# Reading substitutions in a minibinder interface

Target, a bacterial sensory transduction regulator from Spirochaeta africana: MKERIRRVTLLFKELGYNIESEEYDEDAYTAGFHRAATPGGFIYIDRECRFLELAYTFLFSARLGAFLRAQMSILQDICYEFGCYYVVRTEGEDIIFTIHSKLYYAGLNYFSLKETLRDLTTAVQAVEEQVGILFDPDIEGSNYEGS

Starting binder, 85 residues: MTEEDAEELLKFIKRRIKSSFANKEKKHIHFQFDVLLLDKKTGEEVRFTQFFNIKKGKDNEKKMKEFLKKAEDYVKKIKEFLKKQ

Structure prediction before any mutation:
């Protein structure tokens, strides 16, 4: 477990990412990753899993439910295009849309992580573009700024 | 985004933090905030990212206070950027 975490975090750092907000125990490690203006996300390393999981979460107001439902087929196509998967759930007055990527440890190296991150961040940016006209991607509610 | 919008963001983040600690079904809090702004001087996008990641336990009041402080510091950075624009 400790060696796996070290190998993963070293690869992120070699790609120019900062790792922060680390939390771990015997069974799981989580951390935030980010680099400059590129979308960041979360790292998940589970002792029981054979793959590294990466995730980016959009947080929307539940008031935008109808808008998001209307967009869902496009958002699904974006995830599919970049080899990502997604989960949507409602928590109270929030809608949580999470984009996931996974990368098996057997294939983990500098280049495979670089390509996986490129696909994940491209998918995130495409979703931002698709939904970003009416609000900031990670702020609840709408902030409309006239052009 | 205005400085008033940044204050509304701070209120939202604090509410999210408080509700997450109050939710008995949540054992692990992990969410992020990502604000994308345009730097008028360079024409480039700037991202302000904040992670909130913690396992809930016996010291949840202390953990929540720490997260509320992080939220304040995060929004302060955004407001300082907005003042320079």
């Amino acid at each position: 477990m400790k060696e796996r975490i070290r190998r993963v975090t070293l690869l992120f750092k070699e790609l120019g990412y900062n790792i922060e907000s680390e939390e771990y125990d015997e069974d799981a490690y989580t951390a935030g990753f980010h680099r400059a203006a590129t979308p960041g996300g979360f790292i998940y390393i589970d002792r029981e899993c054979r793959f590294l999981e990466l995730a980016y979460t959009f947080l929307f107001s539940a008031r935008l439910g109808a808008f998001l439902r209307a967009q869902m087929s496009i958002l699904q196509d974006i995830c599919y295009e970049f080899g990502c998967y997604y989960v949507v759930r409602t928590e109270g007055e929030d809608i949580i849309f999470t984009i996931h990527s996974k990368l098996y440890y057997a294939g983990l190296n500098y280049f495979s992580l670089k390509e996986t991150l490129r696909d994940l961040t491209t998918a995130v940016q495409a979703v931002e573009e698709q939904v970003g006209i009416l609000f900031d991607p990670d702020i609840e509610g709408s902030n409309y700024e006239g052009s | 985004m205005t400085e008033e919008d940044a204050e509304e963001l701070l209120k939202f983040i604090k509410r999210r933090i408080k509700s997450s600690f109050a939710n008995k079904e949540k054992k692990h809090i992990h969410f992020q905030f990502d604000v994308l702004l345009l730097d008028k001087k360079t024409g480039e996008e700037v991202r302000f990212t904040q992670f909130f990641n913690i396992k809930k336990g016996k010291d949840n009041e202390k953990k929540m206070k720490e997260f509320l402080k992080k939220a304040e510091d995060y929004v302060k950075k955004i407001k300082e950027f907005l003042k320079k624009q």

The site centers on the target's strands, with hydrophobic Phe42 and Leu59 flanked by acidic residues such as Asp25, Glu91 and Glu128. The binder meets it mainly with its first helix and two strands. All structures and outcomes here are computed predictions, not laboratory measurements. Each round alters the template, the best design so far.

## Round 1: R15H, H28R, E45K

Problem: How do these substitutions change predicted binding?

Solution: They boost it, and all carry forward. Binder Lys45, on strand 2, rests against target Leu134, whereas glutamate only grazed target Ala37. Position 28 loosens against target Thr30, and 15 has no steady partner either way. Added positive charge may suit this acidic target, but no substitution is isolated.

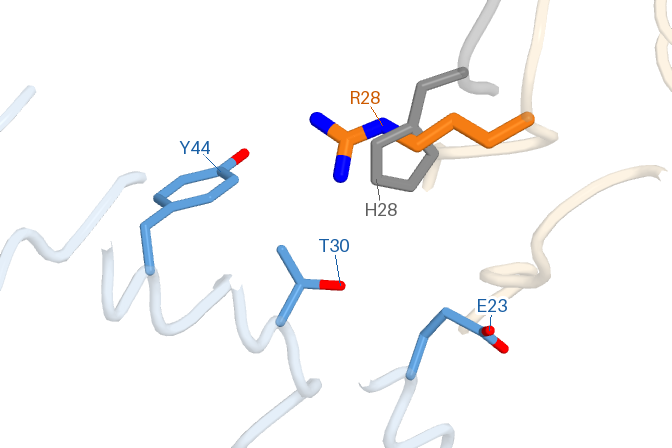
H28R near target Glu23, Thr30 and Tyr44, with the old side chain gray, the new orange and the target blue. The close-ups each come from a single predicted structure, whose polar contacts are dashed; some don't hold up in repeat predictions, and the text doesn't count them.

## Round 2: L38S, R47N

Problem: True or false: this pair raises predicted affinity.

Solution: False; it drops sharply, with no reliable placement for the binder. In the template, binder Leu38 pairs its backbone with target Phe135, while Arg47 lies along target loop 37–39 and forms a salt bridge with Glu128. Short, neutral asparagine cannot supply that bridge.

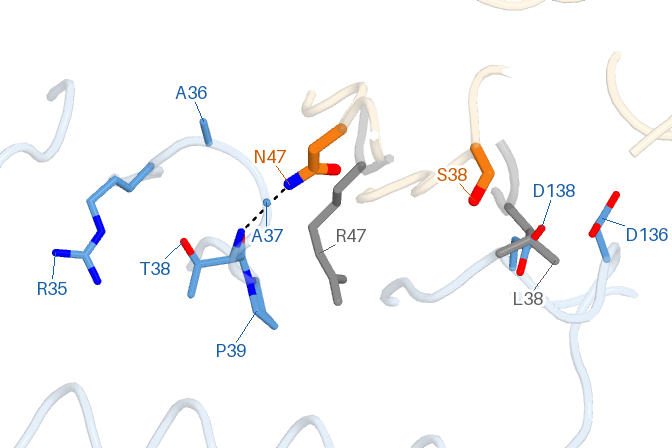
R47N and L38S with target Ala37, Pro39 and Asp136.

## Round 3: F31I, L36N

Problem: Does this pair give better predicted affinity than the template has?

Solution: No, far poorer, and the docking is uncertain. On binder strand 1, Phe31 brushed target Phe42 and Leu36 leaned on target Leu134. Polar asparagine plausibly makes a poor neighbor for leucine.

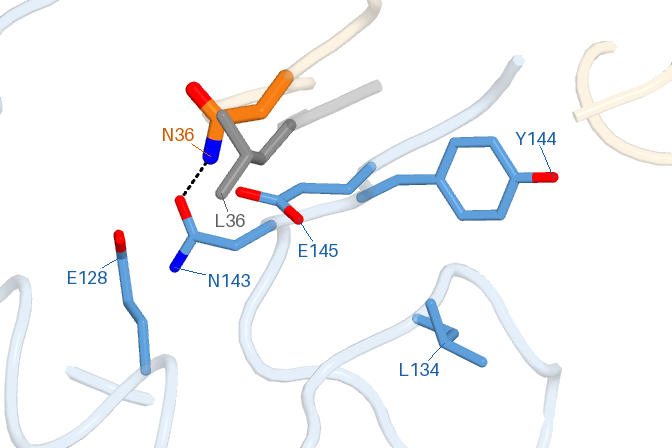
L36N near target Glu128 and Leu134.

## Round 4: M1W, R16E

Problem: What happens to predicted binding?

Solution: It erodes, and the binder shifts. Its Met1 made backbone hydrogen bonds with target Asp136 and Ile139, while Arg16 in helix 1 touched target Leu59 and paired with Asp94. Neither replacement keeps steady contact; that aspartate probably repels glutamate.

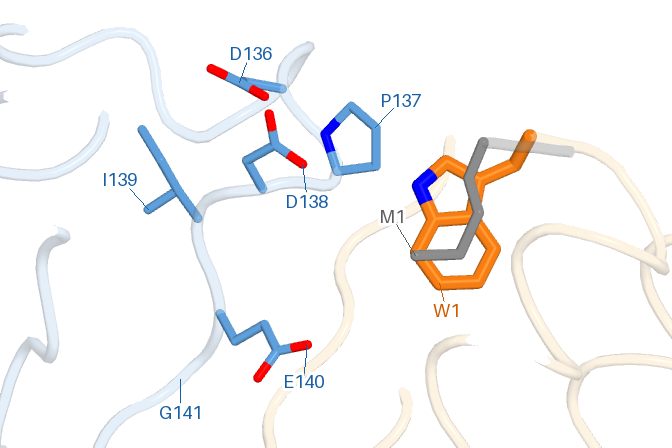
M1W beside target Asp136 and Ile139.

## Round 5: D34N, L36M

Problem: True or false: predicted affinity rises with these substitutions.

Solution: False; it falls steeply. Binder Asn34 keeps the hydrogen bond to target Tyr56 and removes a negative charge near Glu128, which looks harmless. Binder Met36 gives up target Leu134, a possible cost, though the contacts hardly explain so large a fall.

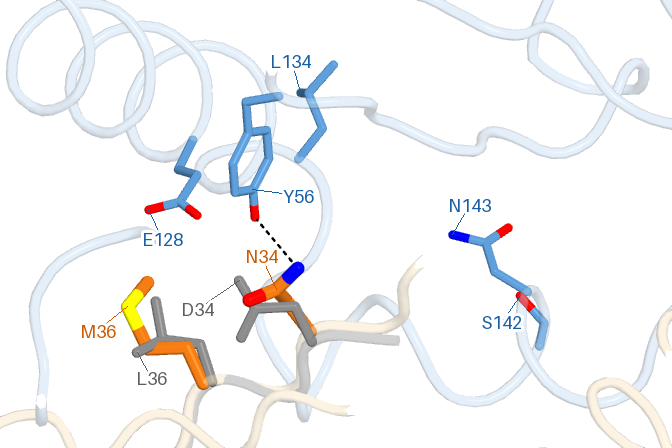
D34N and L36M with target Tyr56, Glu128 and Leu134.

## Round 6: L9T, H30P

Problem: Is this variant expected to bind better than the template?

Solution: Yes, and it becomes the template. Binder position 9 has no steady contact either way. On strand 1, Pro30 keeps target Phe42 but gives up histidine's contacts with Thr30 and Tyr44, including a hydrogen bond. The binder resettles, its Phe12 reaching target Phe60 and its Lys27 pairing with target Asp25, which may outweigh the losses.

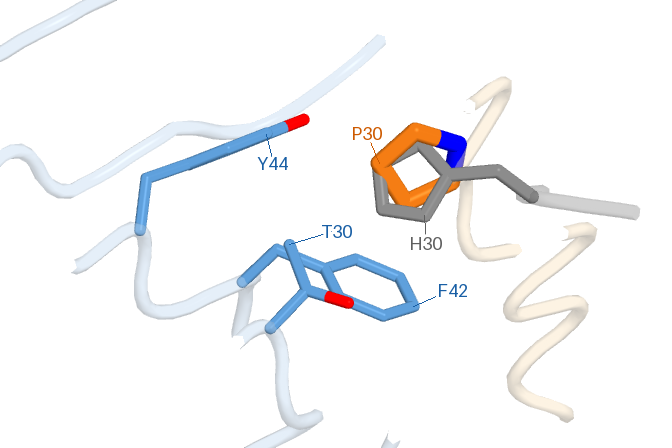
H30P near target Thr30, Phe42 and Tyr44.

## Round 7: F12N, F51P

Problem: How does modelled binding respond?

Solution: It weakens greatly, leaving no dependable arrangement. Binder Phe12 covered target Leu59 and Phe60, and Phe51 lay across target Glu20, residues 32–34 and Phe42. Both rings vanish, and proline may also distort strand 2.

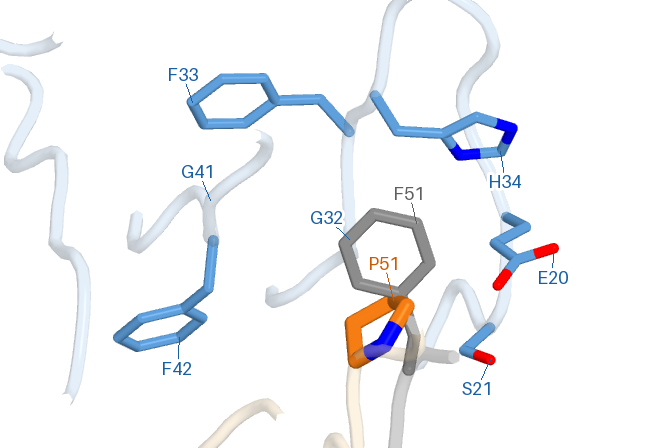
F51P with target Glu20, Gly32, His34 and Phe42.

## Round 8: K27R, N53I

Problem: True or false: this pair improves computed affinity.

Solution: False; it plunges. Binder loop position 27 loses its salt bridge with target Asp25. Binder Ile53 fills asparagine's place on strand 2, but its side chain cannot make the hydrogen bonds to target Ser21 and Thr30. Nonpolar contact seems a poor exchange here.

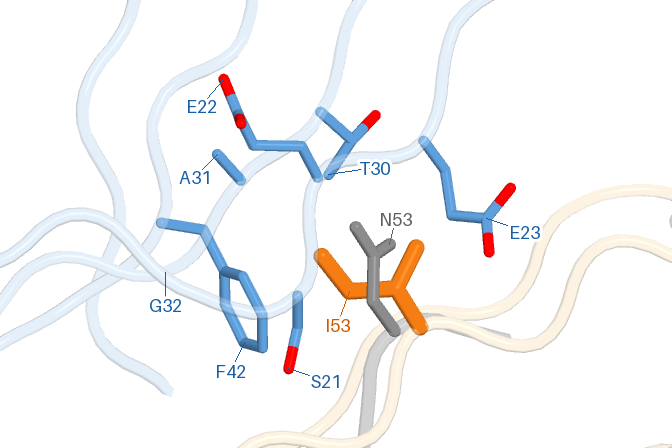
N53I among target Ser21, Glu23, Thr30 and Phe42.

## Round 9: F51L, N53T

Problem: Do these substitutions beat the template's predicted affinity?

Solution: No, they fall far short, and the complex cannot be modelled with confidence. At binder 51, leucine lacks the flat ring that covered target Gly32 and Phe42. At 53, threonine is polar but may be too short to reach both target Ser21 and Thr30.

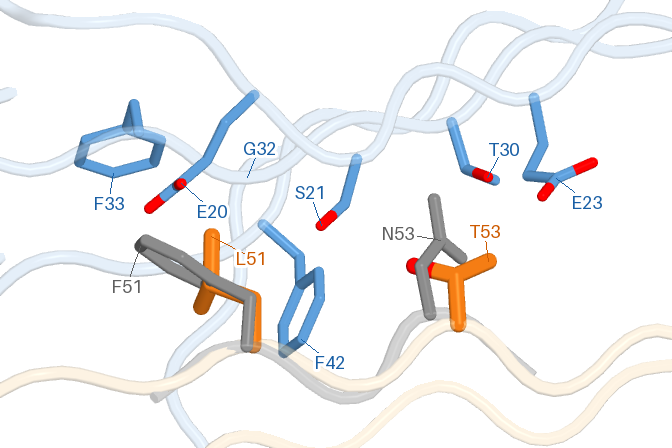
F51L and N53T with target Ser21, Thr30, Gly32 and Phe42.

## Round 10: D5Q, R47A

Problem: What is the expected effect on binding?

Solution: It erodes severely, with no trustworthy placement. Binder Asp5 had no steady partner, so suspicion falls on Arg47, whose hydrogen bond to target Ala37 and salt bridge with Glu128 are beyond a methyl group.

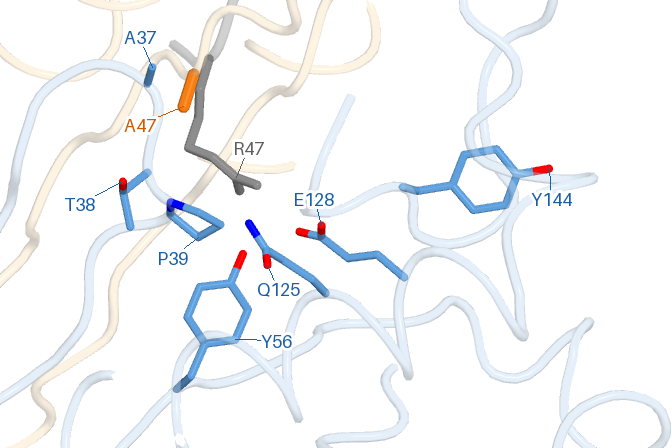
R47A near target Ala37, Pro39 and Glu128.

## Round 11: R16N, L36W

Problem: True or false: these substitutions strengthen predicted binding.

Solution: False; it is much weaker. Binder Asn16 still touches target Leu59 but loses the salt bridges to Glu91 and Asp94. At 36, where leucine only skimmed the target, tryptophan hydrogen-bonds to the backbone of target Glu145, apparently without compensating.

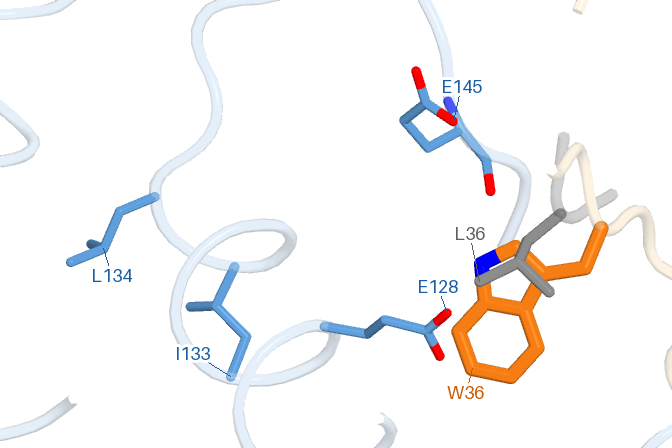
L36W near target Glu128, Leu134 and Glu145.

## Round 12: P30R, R47K

Problem: Does this pair offer better modelled affinity than the template?

Solution: No, far poorer, and the binder's position is uncertain. Its Arg30 puts a long, charged chain where proline met target Phe42. Its Lys47 keeps the charge but lacks the broad guanidinium group that probably linked target Ala37 and Glu128. Either could be responsible.

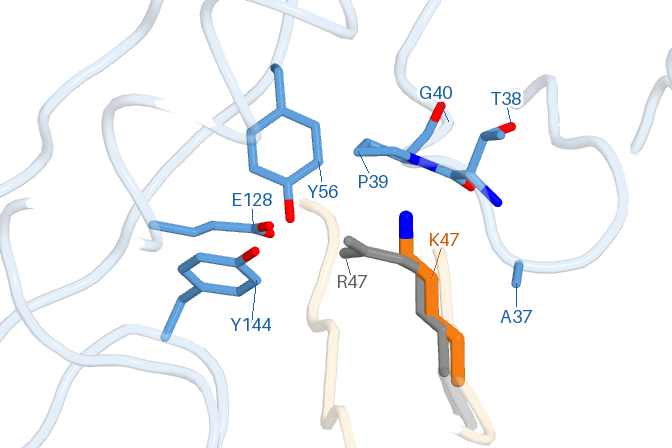
R47K, laid onto the template's pose, with target Ala37, Pro39 and Glu128.

## Round 13: F12E, R28F

Problem: How is binding predicted to change?

Solution: It erodes. Binder Glu12 abandons hydrophobic target Leu59 and Phe60, and nearby binder Arg16 loses its salt bridges. Binder Phe28 lies against target residues 23–25 but forfeits arginine's pairing with Asp25. Both substitutions seem to mismatch their surroundings.

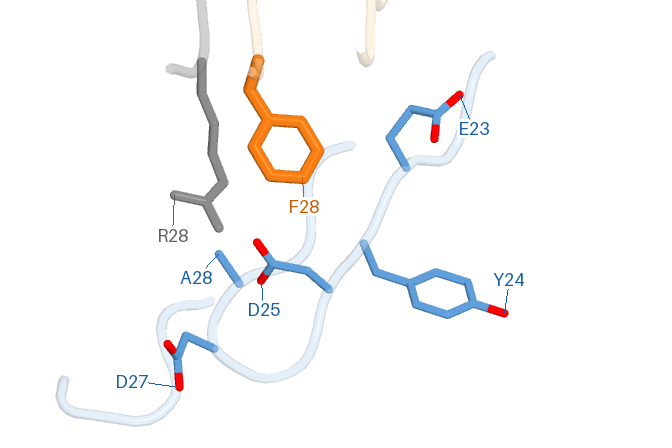
R28F beside target Glu23, Tyr24 and Asp25.

## Round 14: F31S, F33R

Problem: True or false: expected affinity goes up.

Solution: False; it goes far down, and no convincing complex emerges. Both binder rings on strand 1 touched target Leu59, with Phe31 also meeting Thr57 and Phe33 meeting Tyr144. Polar replacements probably cover this patch poorly.

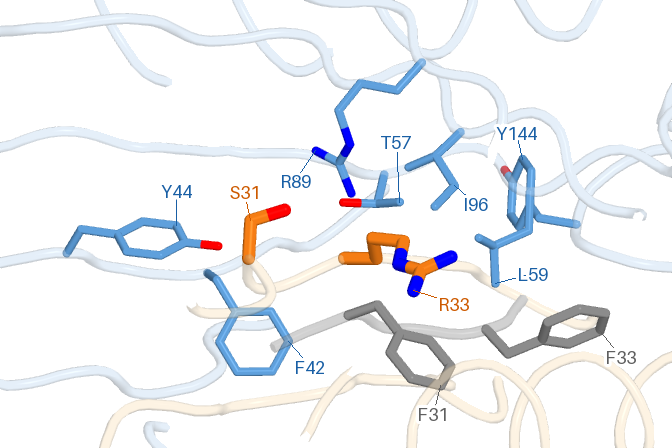
F33R and F31S, laid onto the template's pose, with target Thr57, Leu59 and Tyr144.

## Round 15: D5N, H15R

Problem: Does this variant surpass the template in predicted affinity?

Solution: Yes, and both substitutions carry forward. Histidine at binder 15 only grazed target Glu93 and Asp94; arginine forms salt bridges with both, a likely source of the gain. Binder Asn5 has no steady contact, while backbone hydrogen bonds appear with target Phe135 and Asp136. The starting Arg15 lacked these bridges, so context seems to matter.

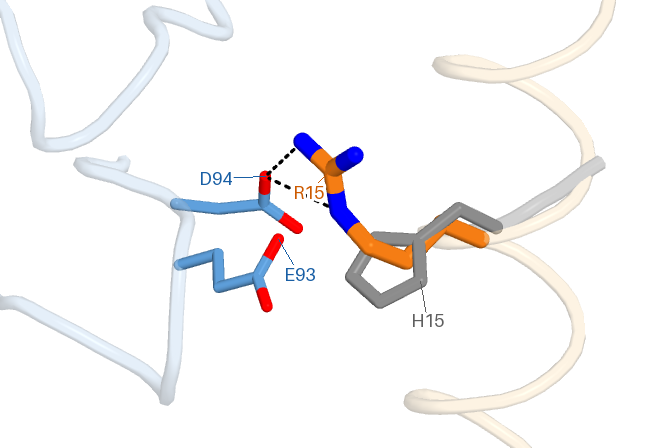
H15R with target Glu93 and Asp94.

## Round 16: F52Y, N53A

Problem: What do these substitutions do to computed binding?

Solution: They erode it. Binder 52 only brushes target Phe42 with either ring. Binder Ala53 still touches target Ser21 and Phe42 but loses the hydrogen bonds, again suggesting that asparagine's amide matters.

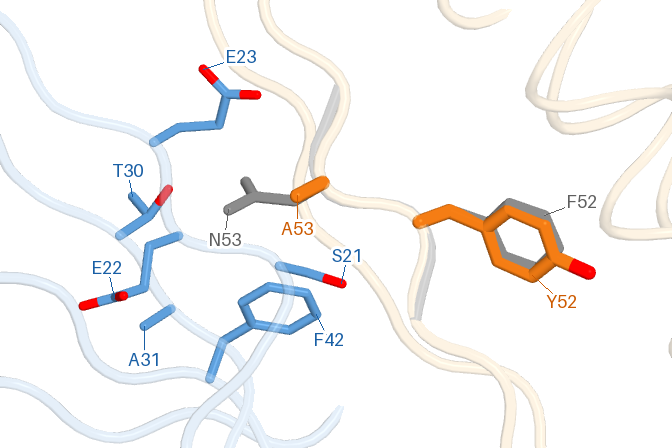
N53A and F52Y near target Ser21, Thr30 and Phe42.

## Round 17: F31L, V35L

Problem: True or false: this pair lifts predicted affinity.

Solution: False; it declines. Binder 35 keeps its contact with target Phe135, but Leu31 loses target Thr57 and Leu59, and binder Arg15 parts from target Glu93. Hydrophobicity alone seems insufficient at 31.

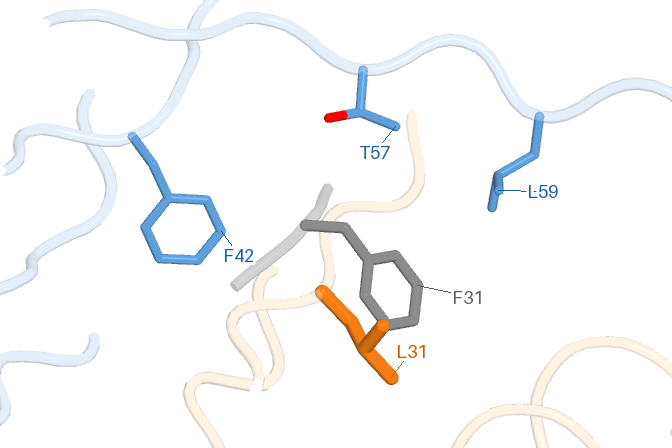
F31L with target Phe42, Thr57 and Leu59.

## The resulting design

The best design comes from round 15. It carries D5N, L9T, H28R, H30P and E45K, with Arg15 restored, and is predicted to bind far better than the start, through a confidently modelled interface.

Final binder: MTEENAEETLKFIKRRIKSSFANKEKKRIPFQFDVLLLDKKTGEKVRFTQFFNIKKGKDNEKKMKEFLKKAEDYVKKIKEFLKKQ

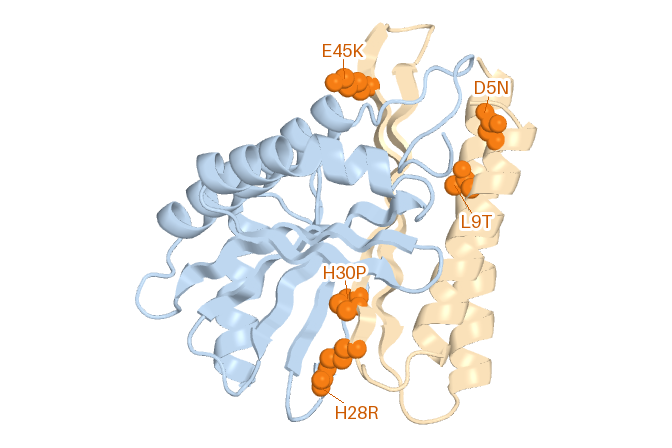
The final complex, target pale blue and binder pale orange, with side chains that differ from the start as orange spheres.

## What this target wants

Since substitutions always came in groups, preferences at single positions are inferences. The predictions favor phenylalanine at binder 12, 31 and 33 around target Leu59, and at 51 over target Gly32 and Phe42, with compact Pro30 nearby. Binder Asn53 supplies hydrogen bonds to target Ser21 and Thr30, while binder residues 35–38, including Leu36, run alongside target Leu134 and Phe135.

Around this core, they favor positive binder side chains facing target acids: Arg15 and Arg16 at Glu91, Glu93 and Asp94; Lys27, Arg28 and Lys55 at Asp25; Lys45 at Glu129; and Arg47 at Glu128.

They argue against shrinking those rings or making them polar, removing the charge at binder 16, and replacing Leu36, Arg47 or Asn53, even with similar residues.